# Design review: a nanobody against a PepSY domain-containing protein

The target is a PepSY domain-containing protein from Stappiaceae.

Target sequence, possibly a single domain: MTHLTEDSALALAQAALEEEATPENLVLVSLEPAASGPVWIFQTATIGSQWEVRIEDRTGSVLGVKRLGFR

Starting nanobody, numbered sequentially along the chain: QVQLQESGGGLVQAGDSLRLSCAASGRTTSNLNRGWFRQAPGKEREFVAGIDYDTGITHYADFVKGRFTISRDNVKNTVYLQMNSLKPEDTAVYYCAAKQVIKRTYSSELYDYWGQGTQVTVSS

Here is the predicted structure of the unmutated complex.
Amino acid sequence: MTHLTEDSALALAQAALEEEATPENLVLVSLEPAASGPVWIFQTATIGSQWEVRIEDRTGSVLGVKRLGFR
Amino acid sequence: QVQLQESGGGLVQAGDSLRLSCAASGRTTSNLNRGWFRQAPGKEREFVAGIDYDTGITHYADFVKGRFTISRDNVKNTVYLQMNSLKPEDTAVYYCAAKQVIKRTYSSELYDYWGQGTQVTVSS
């Protein structure tokens, strides 16, 4: 059970990613359990775009925005 | 399962143009973000260009901006790399790449696919 919907978590994650000057679309990769409740994990899936954004479900807080290496 | 087939590589002289093609086939070819990488001998594979399946937005590595253009033909399920003003430094094996997104409840599966590569050699 989650406090956020997928759409609202995505909107928060997209807003956080835009601050990094890359307007790439995110996809939900997983909803992972954690000590403070579930964490929404989004990643870019565009070739050449390599970002991850983590959103805490309970608060809507951005836990991190980080660049991934493309493999 | 998706298969990618590159074509269009070859030997050219500096200043020439080439167009690479990458056809995708398989059970499902929707939701494929497409792109190109290259690898010169003794070097790591590097990103060249990408195109988003949904919006058609394109991305380029800094070193190729202005000389290469990625495009697609959704009817033929093919992406192209138009390479103009080629330099000897562009000599590499060019790989077509795709990333497939399959949505599930509270997750997505991301699958990577690669072509076999096509050689581009630019002589001075």
């Amino acid at each position: 059970m989650t406090h956020l919907t997928e759409d609202s978590a995505l909107a928060l994650a997209q807003a956080a990613l835009e601050e990094e000057a890359t307007p790439e679309n995110l996809v939900l990769v997983s909803l992972e359990p954690a000590a403070s409740g579930p964490v929404w994990i989004f990643q870019t899936a565009t070739i050449g775009s390599q970002w991850e954004v983590r959103i805490e479900d309970r608060t809507g807080s951005v836990l991190g925005v980080k660049r991934l290496g493309f493999r | 399962q998706v298969q990618l087939q590159e074509s269009g590589g070859g030997l050219v002289q500096a200043g020439d143009s080439l167009r690479l093609s990458c056809a995708a086939s398989g059970r499902t070819t929707s939701n494929l973000n497409r792109g190109w990488f290259r690898q010169a001998p003794g070097k790591e594979r590097e990103f060249v260009a990408g195109i988003d399946y949904d919006t058609g937005i394109t991305h380029y590595a800094d070193f190729v901006k202005g000389r290469f253009t990625i495009s697609r033909d959704n009817v033929k399920n093919t992406v192209y790399l138009q390479m103009n003003s080629l330099k000897p430094e562009d000599t590499a094996v060019y790989y077509c790449a795709a990333k497939q997104v399959i949505k599930r409840t509270y997750s997505s599966e991301l699958y990577d696919y690669w072509g076999q590569g096509t050689q581009v050699t630019v002589s001075s």

None of these binders has been made or tested, and all structures and outcomes are computed predictions.

## CDR2 and the target's I47 loop

The first candidate carries the binder substitution H59Y, which is predicted to keep binding steady. H59, in CDR2, hydrogen-bonds to target E24 and rests against both E24 and T46. Tyrosine stays against T46 but hydrogen-bonds to the backbone of target I47 instead. Elsewhere, binder D52 and S108 lose hydrogen bonds while S107 and L110 gain packing around target V29. The gains and losses appear to cancel, and the starting design remains the parent, the best design so far.

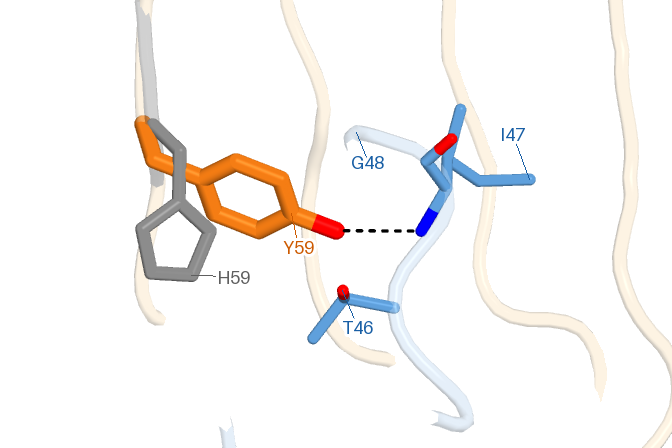
H59Y near target T46, I47 and G48, with the old binder laid onto the new pose, the old side chain gray, the new one orange and target residues blue. Dashes in these pictures mark polar contacts in a single prediction; the text counts only contacts that most of the models share.

The next candidate combines G50Y in CDR2 with S107G in CDR3, and its predicted binding is far weaker than the parent's. Binder G50 only grazes target I47, as S107 does target L28, V29 and S30. The variant cannot be placed reliably on the target. Added bulk at 50 or a looser CDR3 could be responsible, but the pair does not separate them.

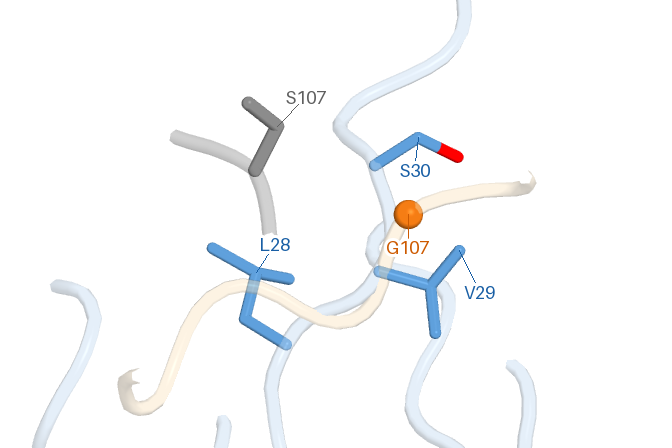
S107G beside target L28, V29 and S30, with the variant laid onto the parent's pose.

The G50M mutant is expected to bind much less tightly than the parent. It puts a long hydrophobic side chain where glycine just reaches target I47, and no dependable pose emerges. Methionine would ordinarily suit an isoleucine neighbor, so the likely problem is space.

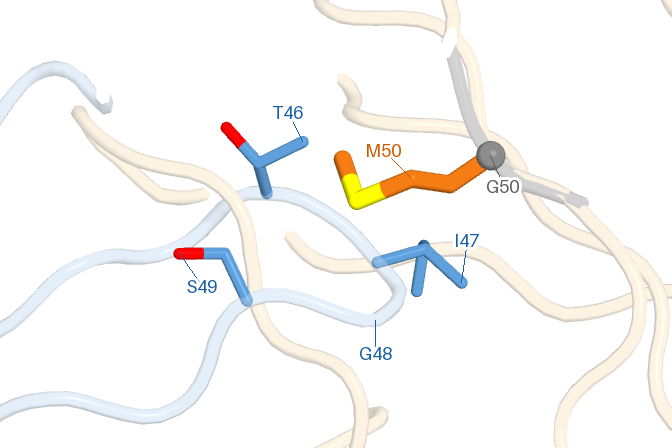
G50M near target T46 through S49, with the variant laid onto the parent's pose.

G50R lowers predicted binding and also leaves the pose uncertain. With both charged and hydrophobic replacements disfavored, the binder's glycine probably serves to leave room for the target loop around I47.

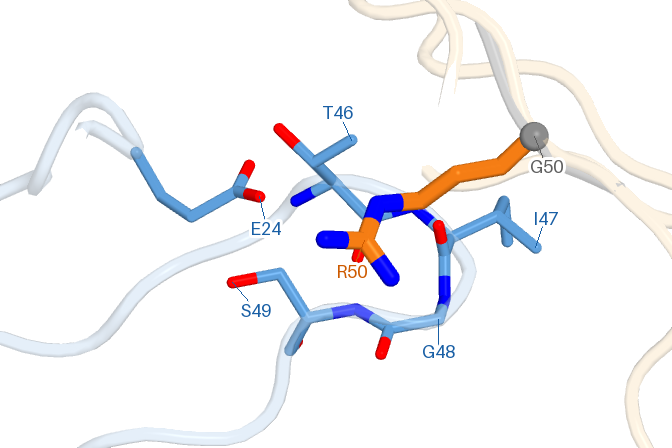
G50R near target E24 and T46 through S49, with the variant laid onto the parent's pose.

## CDR1 and CDR3 around target A45

For K99E, in CDR3, computed binding falls far below the parent's. The lysine lies against target A45 and F70, whereas the glutamate variant has no trustworthy placement. Glutamate both shortens the side chain and reverses its charge, which may be unwelcome on this acidic target.

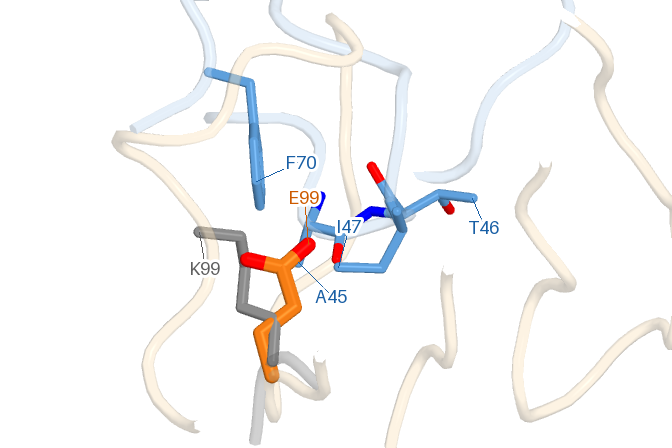
K99E among target A45, T46, I47 and F70, with the variant laid onto the parent's pose.

The N33Q mutant is expected to bind less tightly than the parent. N33, in CDR1, hydrogen-bonds to the backbone of target A45 and packs against T46. Glutamine only brushes target A45 and I47, and binder D52 loses its hydrogen bond to target T46. The extra methylene seems to carry the amide out of position.

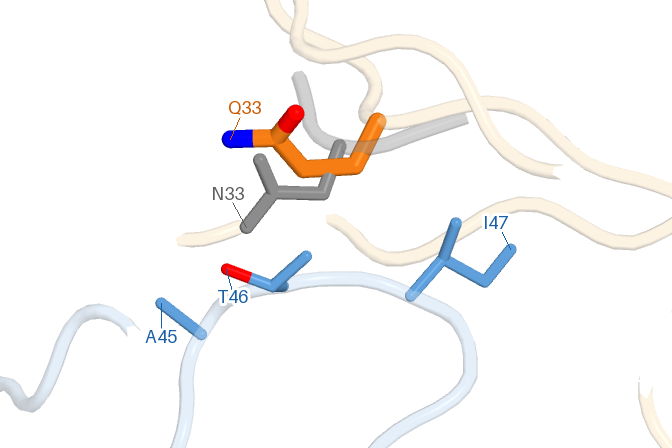
N33Q beside target A45, T46 and I47.

K99F reduces predicted binding. An aromatic ring might seem a natural partner for target F70, but no reliable pose shows it replacing the lysine's contacts with that residue and A45. Hydrophobic bulk alone appears insufficient here.

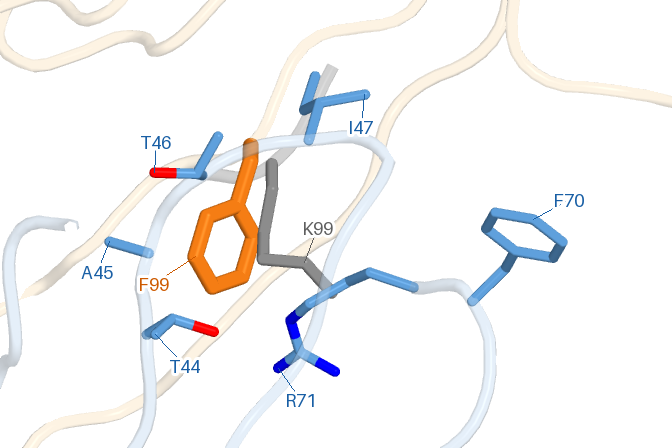
K99F with target T44 through I47, F70 and R71.

## The V27–V29 strand and the neighboring loop

The S108W candidate is predicted to bind more strongly than the parent. S108, in CDR3, forms backbone hydrogen bonds with target L28 and V29. Tryptophan keeps the backbone pairing with L28 and adds packing against target V27 and L28. Binder V101 also settles against target A45, and binder S107 and L110 against target V29, although binder D52 loses its hydrogen bond to target T46. Covering the hydrophobic strand plausibly explains the gain, and this candidate becomes the parent.

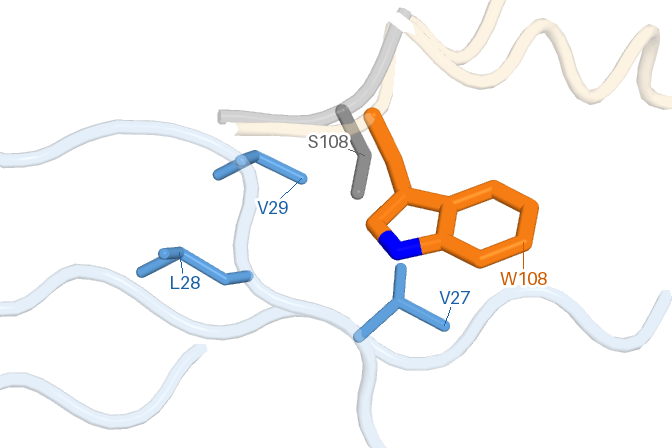
S108W against target V27, L28 and V29.

With W108 in place, the N33Q mutant is expected to bind about as well as the parent. This time glutamine preserves the hydrogen bond to the target's A45 backbone, adds one to the I47 backbone and packs against I47. Keeping the A45 bond may be why it is tolerated, but the added contacts bring no clear advantage, and N33 stays.

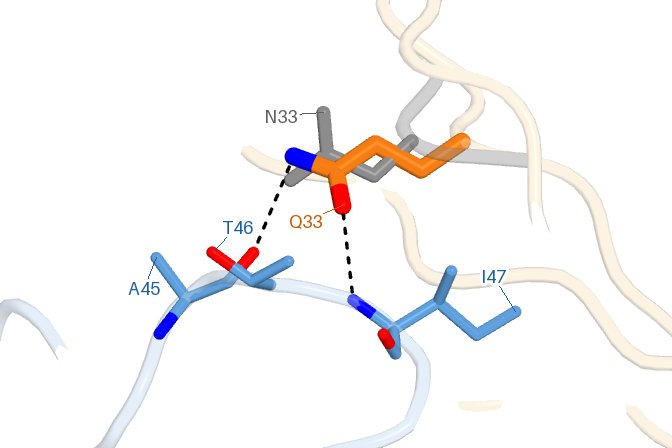
N33Q in the W108 background, with target A45, T46 and I47.

Together, N33D and W108A sharply lower predicted binding. Aspartate lacks the amide donor that N33 can offer the target's A45 backbone, and alanine removes the ring covering target V27 and L28. The pose is unresolved, and this candidate alone cannot apportion the loss.

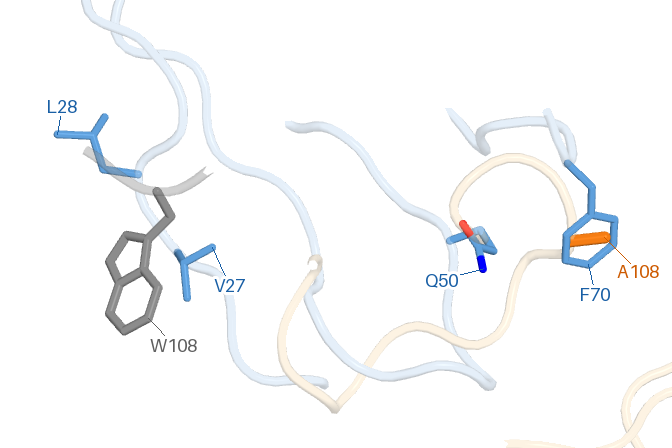
W108A in the double variant, laid onto the parent's pose near target V27, L28, Q50 and F70.

When W108A is assessed alone, modelled binding is again far weaker than the parent's, with no convincing pose. Losing tryptophan is therefore enough for a large drop, and the effect of N33D remains unknown. Alanine could still pair its backbone with target L28, which points to the missing side-chain packing.

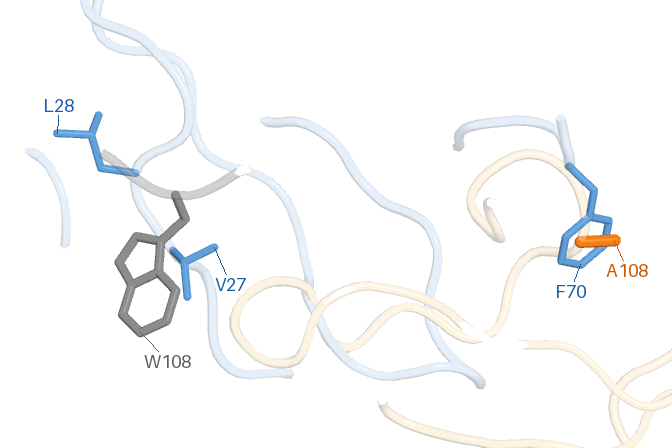
W108A near target V27, L28 and F70, with the variant laid onto the parent's pose.

The W108I mutant is expected to bind much less tightly than the parent. Isoleucine still touches target V27 but loses both packing and backbone pairing with L28. Binder V101, S107 and L110 also lose their packing against target A45, V29 and V27, respectively. A smaller, branched hydrophobe apparently cannot seat CDR3 as the broad indole does.

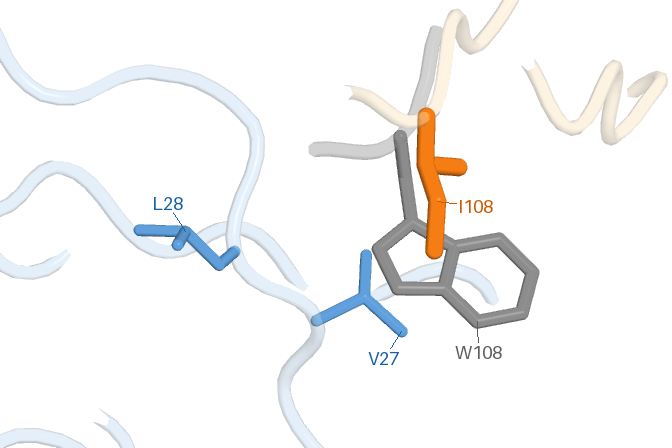
W108I beside target V27 and L28.

Here K99V weakens predicted binding. In this parent the lysine rests on target A45, while valine contacts I47 and F70 instead. Binder H59, A97 and L110 gain packing against target T46, F70 and Q43, respectively, but binder V101 loses its hold on A45. The new contacts seem not to compensate for uncovering that residue.

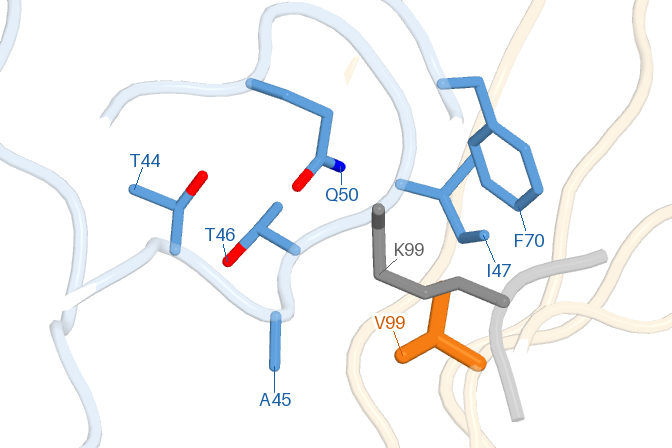
K99V with target T44 through I47, Q50 and F70.

For the candidate pairing R34L in CDR1 with S107Y in CDR3, computed binding is stronger than the parent's. Binder position 34 only skims target I47 before and after. S107 contacts target L28 and V29, whereas tyrosine packs against V29 alone. These contacts do not explain the improvement, and neither substitution can be credited separately. Both pass into the new parent.

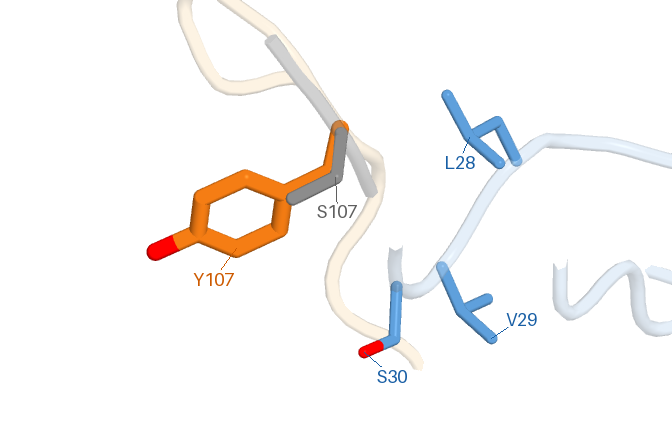
S107Y beside target L28, V29 and S30.

## The A45–Q50 loop

The double mutant L34I with K99R is expected to bind less tightly than the parent. Isoleucine, like leucine, hardly reaches target I47. The parent's K99 now lies against target A45 and T46 and hydrogen-bonds to Q50. Arginine keeps the A45 and Q50 contacts, trades T46 packing for a hydrogen bond to its backbone, and reaches target F70, as does binder D112. The contacts offer no clear reason for the decline, which could come from either substitution.

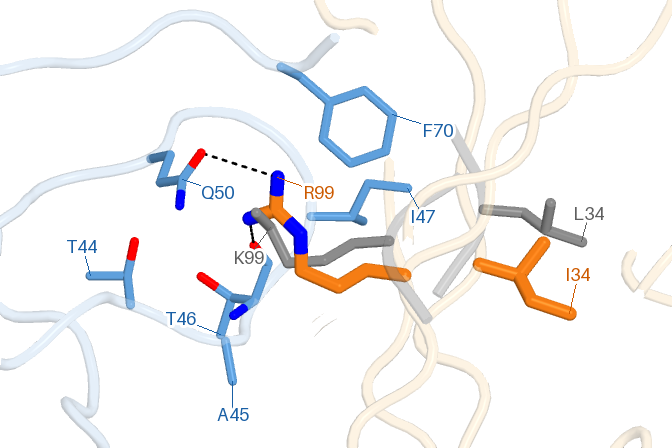
K99R and L34I with target T44 through I47, Q50 and F70.

On this parent, N33Q lowers predicted binding. Glutamine gives up the hydrogen bond to the target's A45 backbone for one to the I47 backbone, and both it and binder K99 gain packing against I47. Across the backgrounds tried, N33Q holds level only where the A45 bond survives, suggesting that I47 contacts are no substitute.

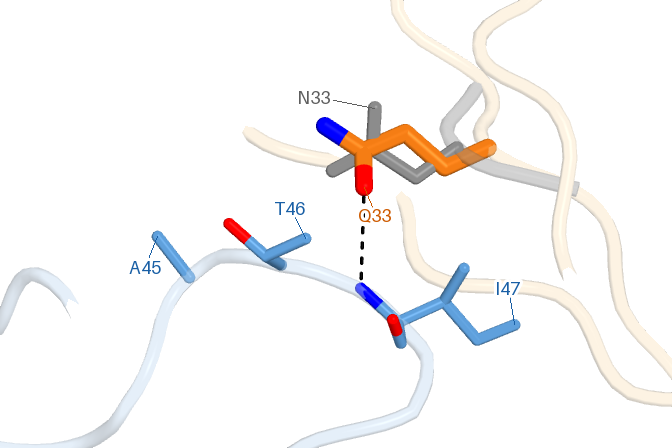
N33Q in the L34, Y107 and W108 background, with target A45, T46 and I47.

For V101S, in CDR3, modelled binding is far weaker than the parent's. Valine makes only glancing contact with target A45, yet the serine variant has no reliable pose. So slight a contact hardly explains the loss; valine may help shape CDR3 or shelter nearby contacts from water.

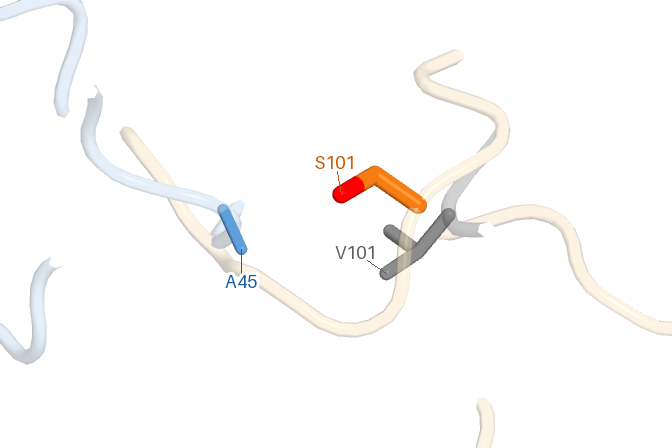
V101S near target A45, with the variant laid onto the parent's pose.

The G35S mutant is expected to bind far less tightly than the parent. G35, in CDR1, just grazes target I47, while serine packs against it, and binder Y107 gains contacts with target L28, S30 and L31. Added contacts do not account for a loss. Serine may crowd I47 or bury a hydroxyl without a partner.

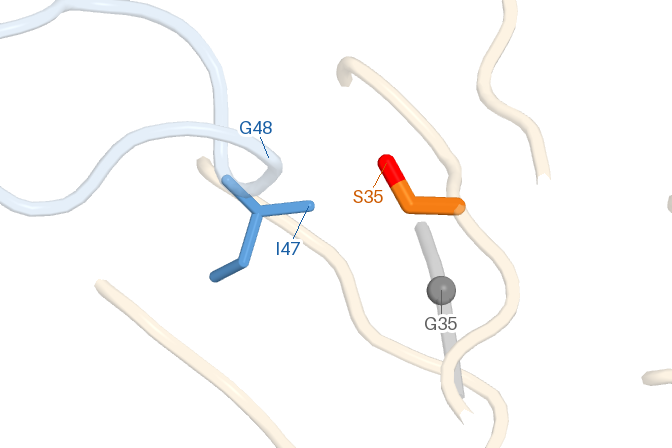
G35S beside target I47 and G48.

## The interface as a whole

The best design carries R34L, S107Y and S108W. Its predicted binding is far stronger than the starting nanobody's, and its interface is modelled with moderate confidence.

Final sequence: QVQLQESGGGLVQAGDSLRLSCAASGRTTSNLNLGWFRQAPGKEREFVAGIDYDTGITHYADFVKGRFTISRDNVKNTVYLQMNSLKPEDTAVYYCAAKQVIKRTYYWELYDYWGQGTQVTVSS

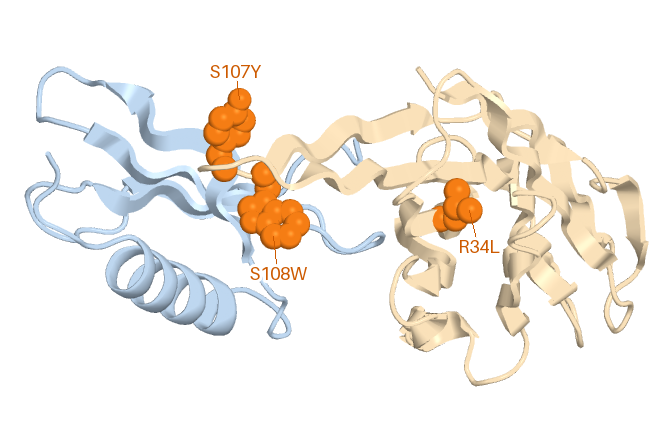
The final complex, with the target pale blue, the binder pale orange and the side chains changed by R34L, S107Y and S108W as orange spheres.

Along the target's V27–V29 strand, the predictions favor backbone pairing combined with broad hydrophobic cover. Binder W108 supplies both and outperforms serine, alanine and isoleucine. Binder Y107 covers target V29, though its benefit is seen only together with L34, and binder L110 spans target V27, V29, Q43 and A45.

At the target's loops, they favor asparagine at binder position 33 for the hydrogen bond to the A45 backbone, and lysine at 99 to lie along A45 and T46 and reach Q50. The binder's framework aromatics F37, F47 and W114, with A97 of CDR3, pack around target I47, G48 and F70, although no candidate varies them.

The predictions argue for keeping glycine at binder positions 35 and 50 and valine at 101, however light their contacts look. They disfavor a smaller side chain at 108, an acidic or purely hydrophobic one at 99, and a longer amide at 33. Extra contact with target I47 is a poor goal in itself, since no candidate that adds it improves predicted binding.